Client: The target is the cupin type-2 domain-containing protein from Desulfovibrio subterraneus.

Target sequence: MLNNPFLNSHIALADADICCSEVSWNPHPAFTGVALRHMVTSGHTQGRFSIHLVRVDPGCVLETHNHPDNWEFHSVVSGSARCELDGRITEYAAGVCGVMPQGVAHKVVAGDDGVFILATFVPALL

Starting binder: GEFEEILKRARELVAEAKEKGIISEQTAEFYEKMLDVWEESGEEDEKSRRNAFKQAKDLLELLERKLQ

The predicted pose of the binder on its target:
């Protein structure tokens, strides 16, 4: 459950590679125990999308929020969580995905081992 | 210096994008909080400063594109 292949892998671009281990963890500005690695950013995609590895620590919560200007796609990499999406509950585990429509509220409550989620934003968040 | 200048410019573009309705008030508040975190982490050590600078520059370029 703690295996996360995105910690030390590579992202192939047309003319370069991004080394995932060199991308720093950045604390989420609002939610304690939540951090992001900004894996693919607007500079790589001309603003079309961005991709972030999200870590929610054990027992921590990505509290209810929405993204008024972006659609978001979750791909659960490892760990567990409970996702509340506009009142519907989905149990997150490796391989589970979630689609967060623009402006729709969602919340992620990490399980006892935490959760890693690969989050894609359209258009780019950063 | 250059880091402080990029932060200042990014904050100005966040405010402009919000005023023009290109980004929502909620998105602008999120970016302002990110800039605060980057400014604080950029005071810790050289590696943290380079990382914060890269992120602030990414945000600046994103906003420049939206404001074209």
């Amino acid at each position: 459950m703690l295996n996360n292949p995105f910690l030390n892998s590579h992202i192939a671009l047309a003319d370069a590679d991004i080394c995932c281990s060199e991308v720093s963890w950045n604390p989420h500005p609002a939610f304690t125990g939540v951090a992001l690695r900004h894996m693919v950013t607007s500079g790589h995609t001309q603003g079309r999308f961005s991709i972030h590895l999200v870590r929610v620590d054990p027992g921590c919560v990505l509290e209810t929020h929405n993204h008024p200007d972006n659609w978001e796609f979750h791909s659960v990499v490892s760990g567990s969580a409970r996702c509340e999406l506009d009142g519907r509950i989905t149990e997150y585990a490796a391989g589970v995905c979630g689609v967060m429509p623009q402006g729709v509220a969602h919340k992620v409550v990490a399980g006892d081992d935490g959760v890693f989620i690969l989050a894609t934003f359209v258009p780019a968040l950063l | 210096g250059e880091f402080e200048e990029i932060l200042k410019r990014a904050r100005e573009l966040v405010a402009e994008a919000k005023e023009k309705g290109i980004i929502s008030e909620q998105t602008a508040e999120f970016y302002e909080k990110m800039l605060d975190v980057w400014e604080e982490s950029g005071e810790e050590d050289e590696k943290s400063r380079r990382n914060a600078f890269k992120q602030a520059k990414d945000l600046l370029e994103l906003l420049e594109r939206k404001l074209q």

Consultant: Every structure and binding outcome discussed here is computed rather than measured.

Client: What do the binder replacements T27R and L62N do?

Consultant: The predicted effect is neutral, so the starting design remains the incumbent, our best so far. T27 hydrogen-bonds to target D69, whereas the longer arginine bonds to target H67 and N70 and rests against L125. N62 keeps leucine's contacts with target S42 and L126. The new bonds may simply offset the lost one.

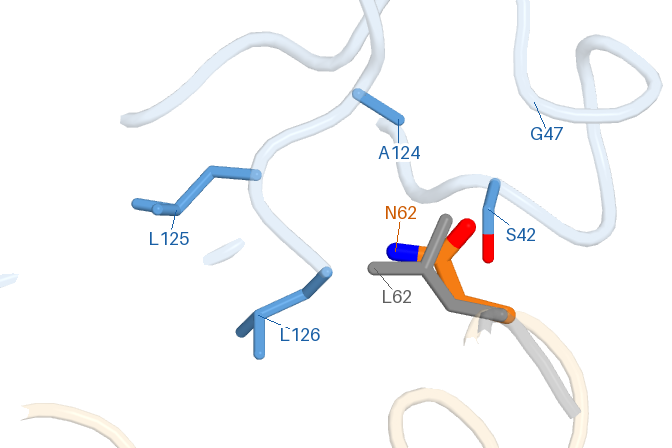
L62N is shown near target S42, A124, L125 and L126, with the old side chain gray, the new one orange and target residues blue. Only one of the repeated predictions is pictured each time, with dashes for its possible hydrogen bonds; a bond that most other predictions lack is treated as absent in the text.

Client: How about F30S with L59K?

Consultant: This mutant comes out far behind in the prediction. In the incumbent, F30 lies against target P29 and L125, and L59 against target L126. The mutant cannot be placed reliably, so its contacts are unknown, but a small polar serine and a charged lysine are plausibly poor partners for those nonpolar residues.

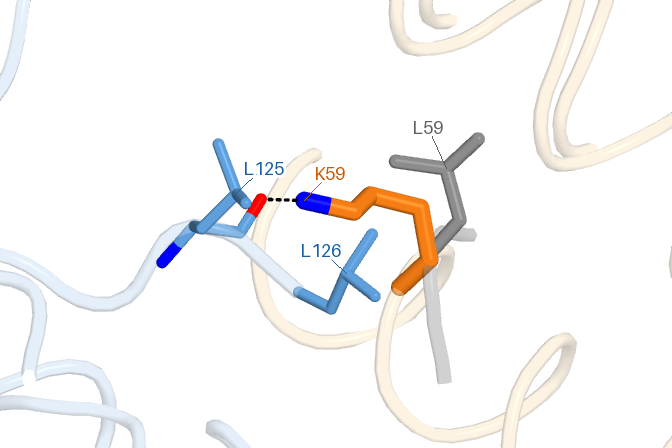
L59K is shown with target L125 and L126.

Client: And I23Y with S24E, in the binder's loop?

Consultant: They are expected to reduce affinity. Tyrosine makes fuller contact with target D69 than isoleucine does. E24 retains the contact with target P68 and the backbone hydrogen bond to D69, but loses serine's side-chain bond to it. Placing a negative charge beside that aspartate may add to the cost.

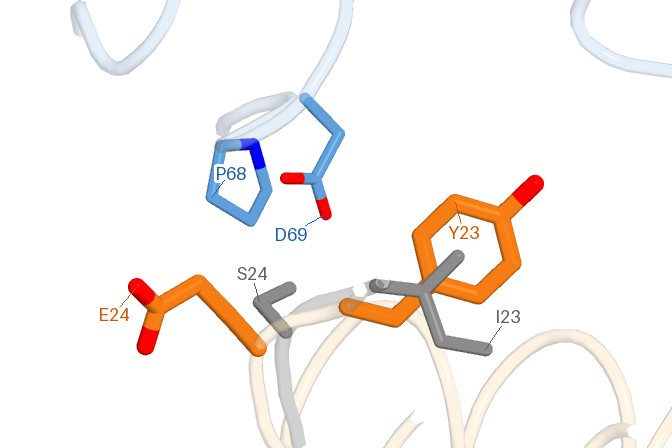
S24E and I23Y are shown with target P68 and D69.

Client: What happens with Q26F and K33Y in helix 2?

Consultant: The predicted effect is strongly negative. Binder Q26 hydrogen-bonds to the backbone and side chain of target N66 and touches P68, while K33 leans on target P29. No dependable binding arrangement emerges for the mutant. Phenylalanine cannot supply glutamine's bonds, and either new ring might crowd the interface.

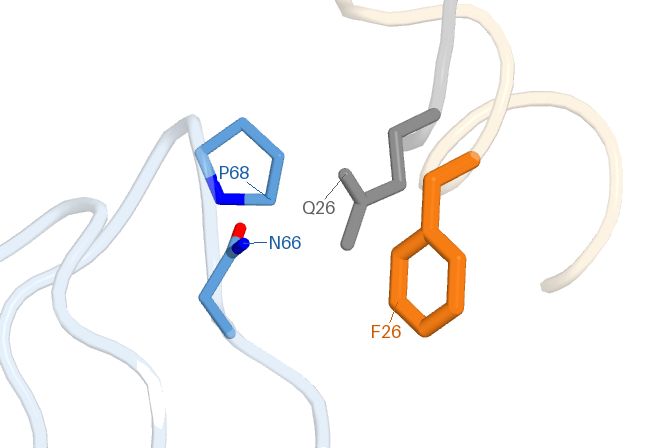
Q26F is shown with target N66 and P68.

Client: What about L62I and K66S in helix 3?

Consultant: They are predicted to diminish binding. I62 keeps leucine's contacts with target S42 and L126 and adds A124, while S66 gives up lysine's glancing contact with target P123. These small differences do not explain the result well. Both new residues favor helices less than the old ones, which may matter.

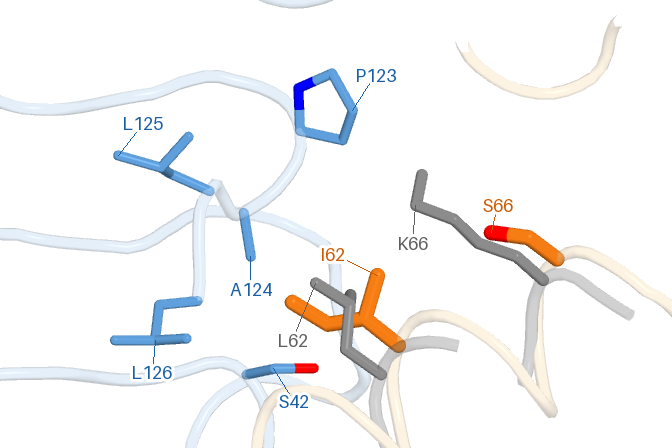
L62I and K66S are shown with target S42, P123, A124 and L126.

Client: How does L59I with R65Y fare?

Consultant: It is expected to hurt a great deal. L59 normally sits against target L126 and R65 against target Q46, but the mutant's position on the target is too uncertain to interpret. Isoleucine branches close to the backbone and tyrosine is stiffer than arginine, so either could spoil the fit.

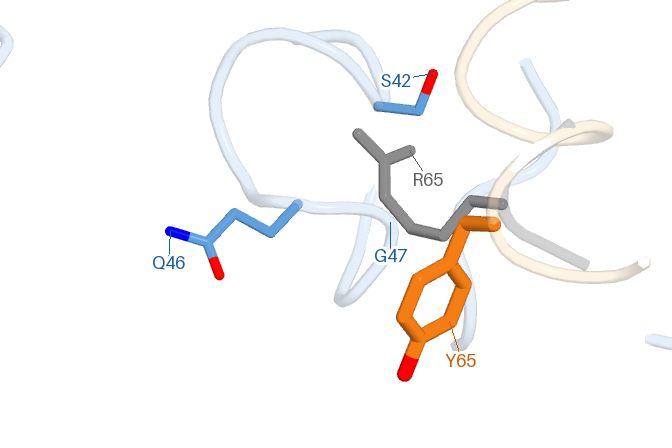
R65Y is shown with target S42, Q46 and G47.

Client: What do Y31Q and S41Q do?

Consultant: They are predicted to boost binding greatly, and this mutant becomes the incumbent. Q31 preserves tyrosine's hydrogen bond to the backbone of target L125. S41 has no lasting target contact, whereas Q41 bonds to the backbone of target W25 and to N26. Glutamine's extra reach probably anchors this part of helix 2, though the credit cannot be divided between the replacements. Elsewhere, binder F30 gains contacts with target L36 and L126, while binder Q26 and N51 lose bonds to target N66 and N26, respectively.

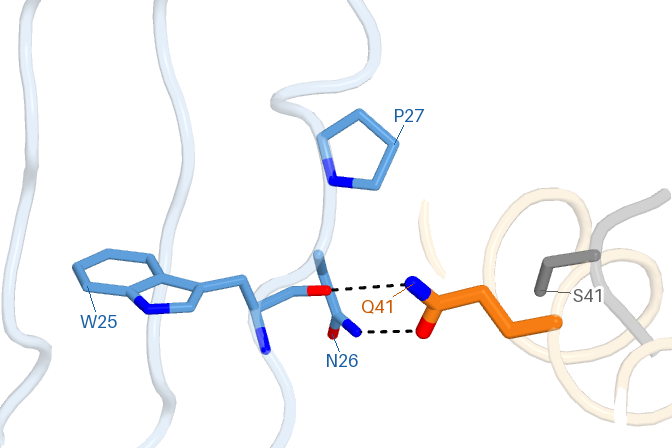
S41Q is shown with target W25, N26 and P27.

Client: On that background, what about Q41L and L59A?

Consultant: The mutant falls far behind in the prediction. L41 still touches target N26 but cannot make glutamine's hydrogen bonds to it or to the W25 backbone. A59 no longer reaches target L126. A polar anchor and a hydrophobic contact disappear together, and both losses may count.

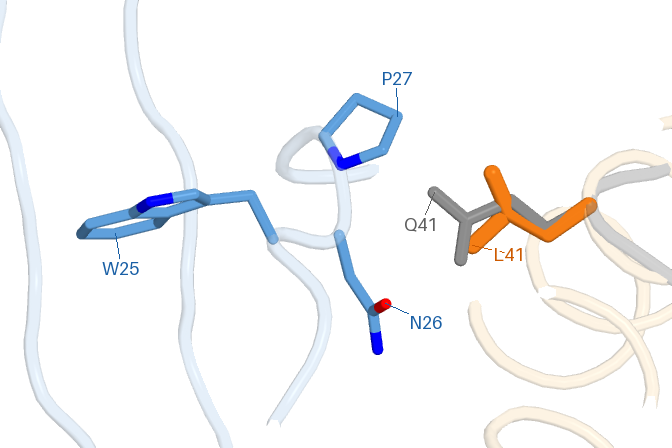
Q41L is shown with target W25, N26 and P27.

Client: And I23N with Q31I?

Consultant: The predicted effect is negative. Binder position 23 only grazes target D69 with either residue. I31 loses the hydrogen bond to the backbone of target L125 and merely brushes L125 and L126. Since tyrosine and glutamine both make that bond, I infer that this position suits a long side chain with a hydrogen-bonding tip.

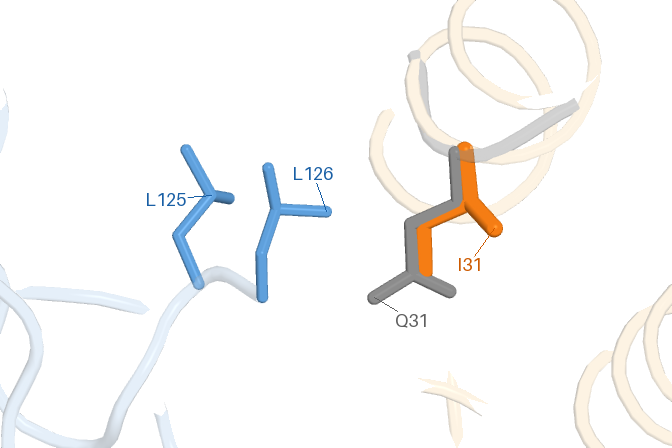
Q31I is shown with target L125 and L126.

Client: What comes of W38V and K54L?

Consultant: They are expected to reduce affinity. Binder W38 hydrogen-bonds to target N26 and lies against L126, whereas the small valine hardly reaches N26. K54 bonds to target H44, but leucine finds no stable partner. Lost bulk and lost polar contacts are both plausible causes.

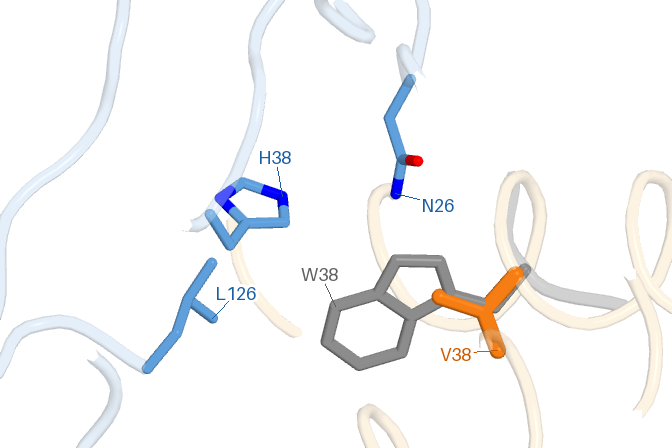
W38V is shown with target N26, H38 and L126.

Client: What about W38F with Q55N?

Consultant: This mutant comes out level in the prediction, and the incumbent stays. F38 trades tryptophan's contacts with target N26 and L126 for one with target H38. N55 largely withdraws from that histidine, which Q55 touches, and binder K54 gains a bond to target T41. Comparison with valine suggests that aromatic bulk at binder position 38 matters more than the hydrogen bond, although the accompanying replacements differ.

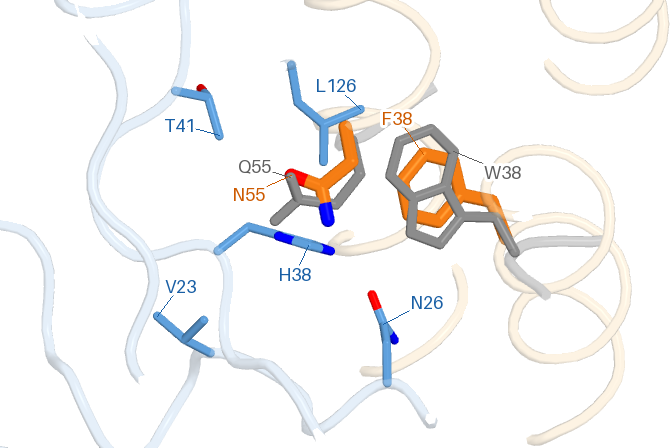
W38F and Q55N are shown with target N26, H38, T41 and L126.

Client: How do K47L and D58I fare?

Consultant: They are expected to hurt. K47 lies against target E22, a contact leucine does not hold. D58 hydrogen-bonds to target T41, makes a backbone hydrogen bond with S42 and touches G43, while isoleucine only skims that stretch. These polar parts of the target seem poorly served by hydrophobic side chains of this size.

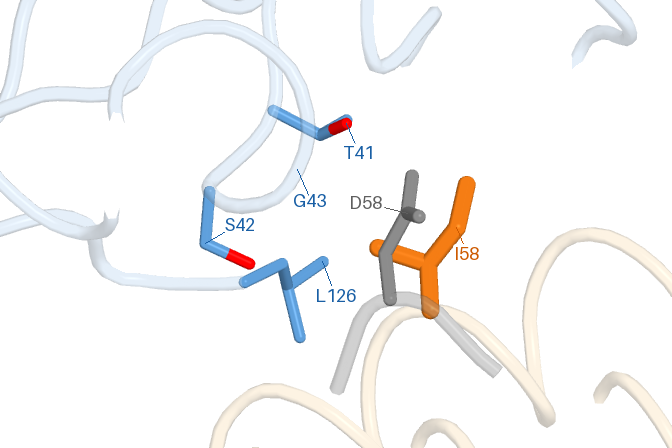
D58I is shown with target T41, S42, G43 and L126.

Client: And S48N with Q55N?

Consultant: The pair is expected to enhance affinity, and both replacements enter the incumbent. Binder S48 scarcely reaches target S24, whereas N48 hydrogen-bonds to it. N55 again loosens the contact with target H38. Nearby, binder K47 gains a bond to the backbone of target S21, R50 a salt bridge with target E22, and N51 a contact with target V23, though Q41 loses its bond to target N26. Closer seating of helix 3 along this target loop may explain the gain, but neither replacement appears alone.

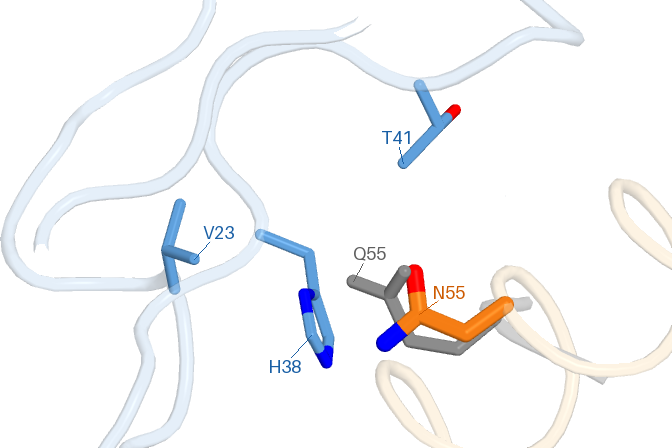
Q55N is shown with target V23, H38 and T41.

Client: What do Q26I and V37D do from there?

Consultant: They are predicted to diminish binding sharply. I26 touches target P68, as glutamine does. V37 nestles against target P27 and P29, but aspartate makes only faint contact, probably because proline rings offer its charge no partner. The disturbance extends along helix 2: F30 loses target L126, M34 loses target P29, and Q31 loses its bond to the backbone of target L125.

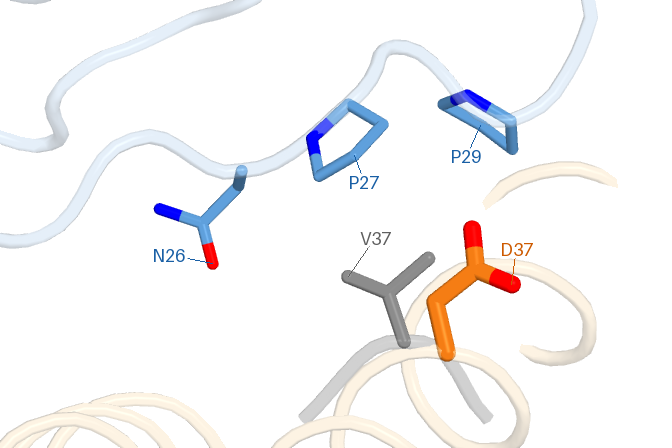
V37D is shown with target N26, P27 and P29.

Client: What about F30M and K54F?

Consultant: This mutant lands far behind in the prediction. F30 spans target H28, P29, L36, L125 and L126, while methionine keeps only H28 and P29. F54 forfeits lysine's hydrogen bonds to target T41 and H44, and binder Q31 again loses its bond to target L125. Hydrophobicity alone may not substitute for a broad ring at position 30, though the missing lysine could matter as much.

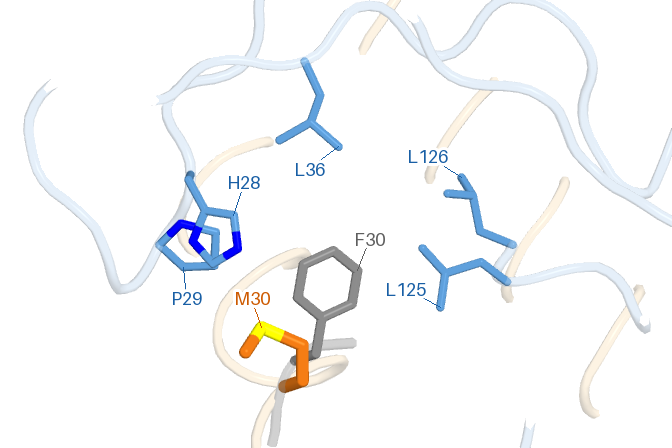
F30M is shown with target H28, P29, L36, L125 and L126.

Client: How does K47F with R65M fare?

Consultant: Predicted binding is essentially unchanged, so the incumbent stands. M65 touches target Q46 as arginine does, suggesting that charge is dispensable there. F47 loses the bond to the backbone of target S21 but lies against target E22 and S24. Its ring may compensate for nearby losses, as binder N48 and N51 give up bonds to target S24, and R50 its salt bridge with target E22.

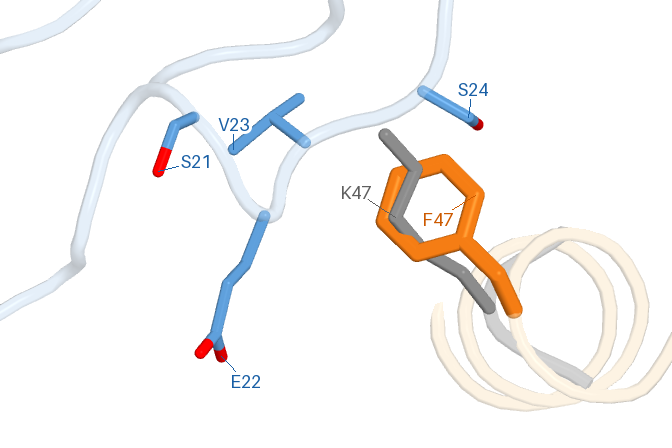
K47F is shown with target S21, E22, V23 and S24.

Client: Which design is best overall?

Consultant: The incumbent carrying Y31Q, S41Q, S48N and Q55N comes out far ahead of the start in the prediction, with a confidently modelled interface.

Its sequence is: GEFEEILKRARELVAEAKEKGIISEQTAEFQEKMLDVWEEQGEEDEKNRRNAFKNAKDLLELLERKLQ

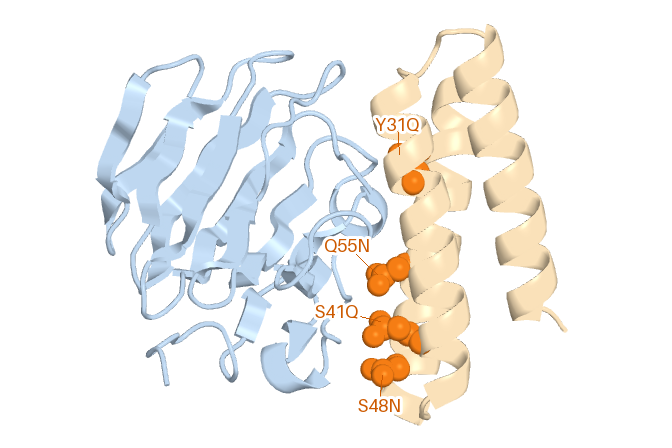
The whole final complex is shown with the target pale blue, the binder pale orange and the side chains that differ from the start as orange spheres.

Client: What does this target want from a binder?

Consultant: The replacements come in pairs, so preferences at single positions are inferences. The predictions favor a hydrophobic center: a broad ring at binder position 30 against target P29, L36, L125 and L126, nonpolar residues at 34 and 37 by the target's prolines, an aromatic at 38, and leucine retained at 59.

Around it, they favor polar side chains of suitable reach. Binder S24 bonds to target D69, Q31 and Q41 to the backbone of target L125 and W25, and K54 and D58 to the target stretch from T41 to H44. Binder positions 47 to 51 engage target S21 to S24, where hydrogen bonds and ring contact appear partly interchangeable.

They disfavor acidic residues at binder positions 24 and 37, loss of the ring at 30 or 38, and hydrophobic replacements that remove the hydrogen bonds at 31, 41, 54 or 58.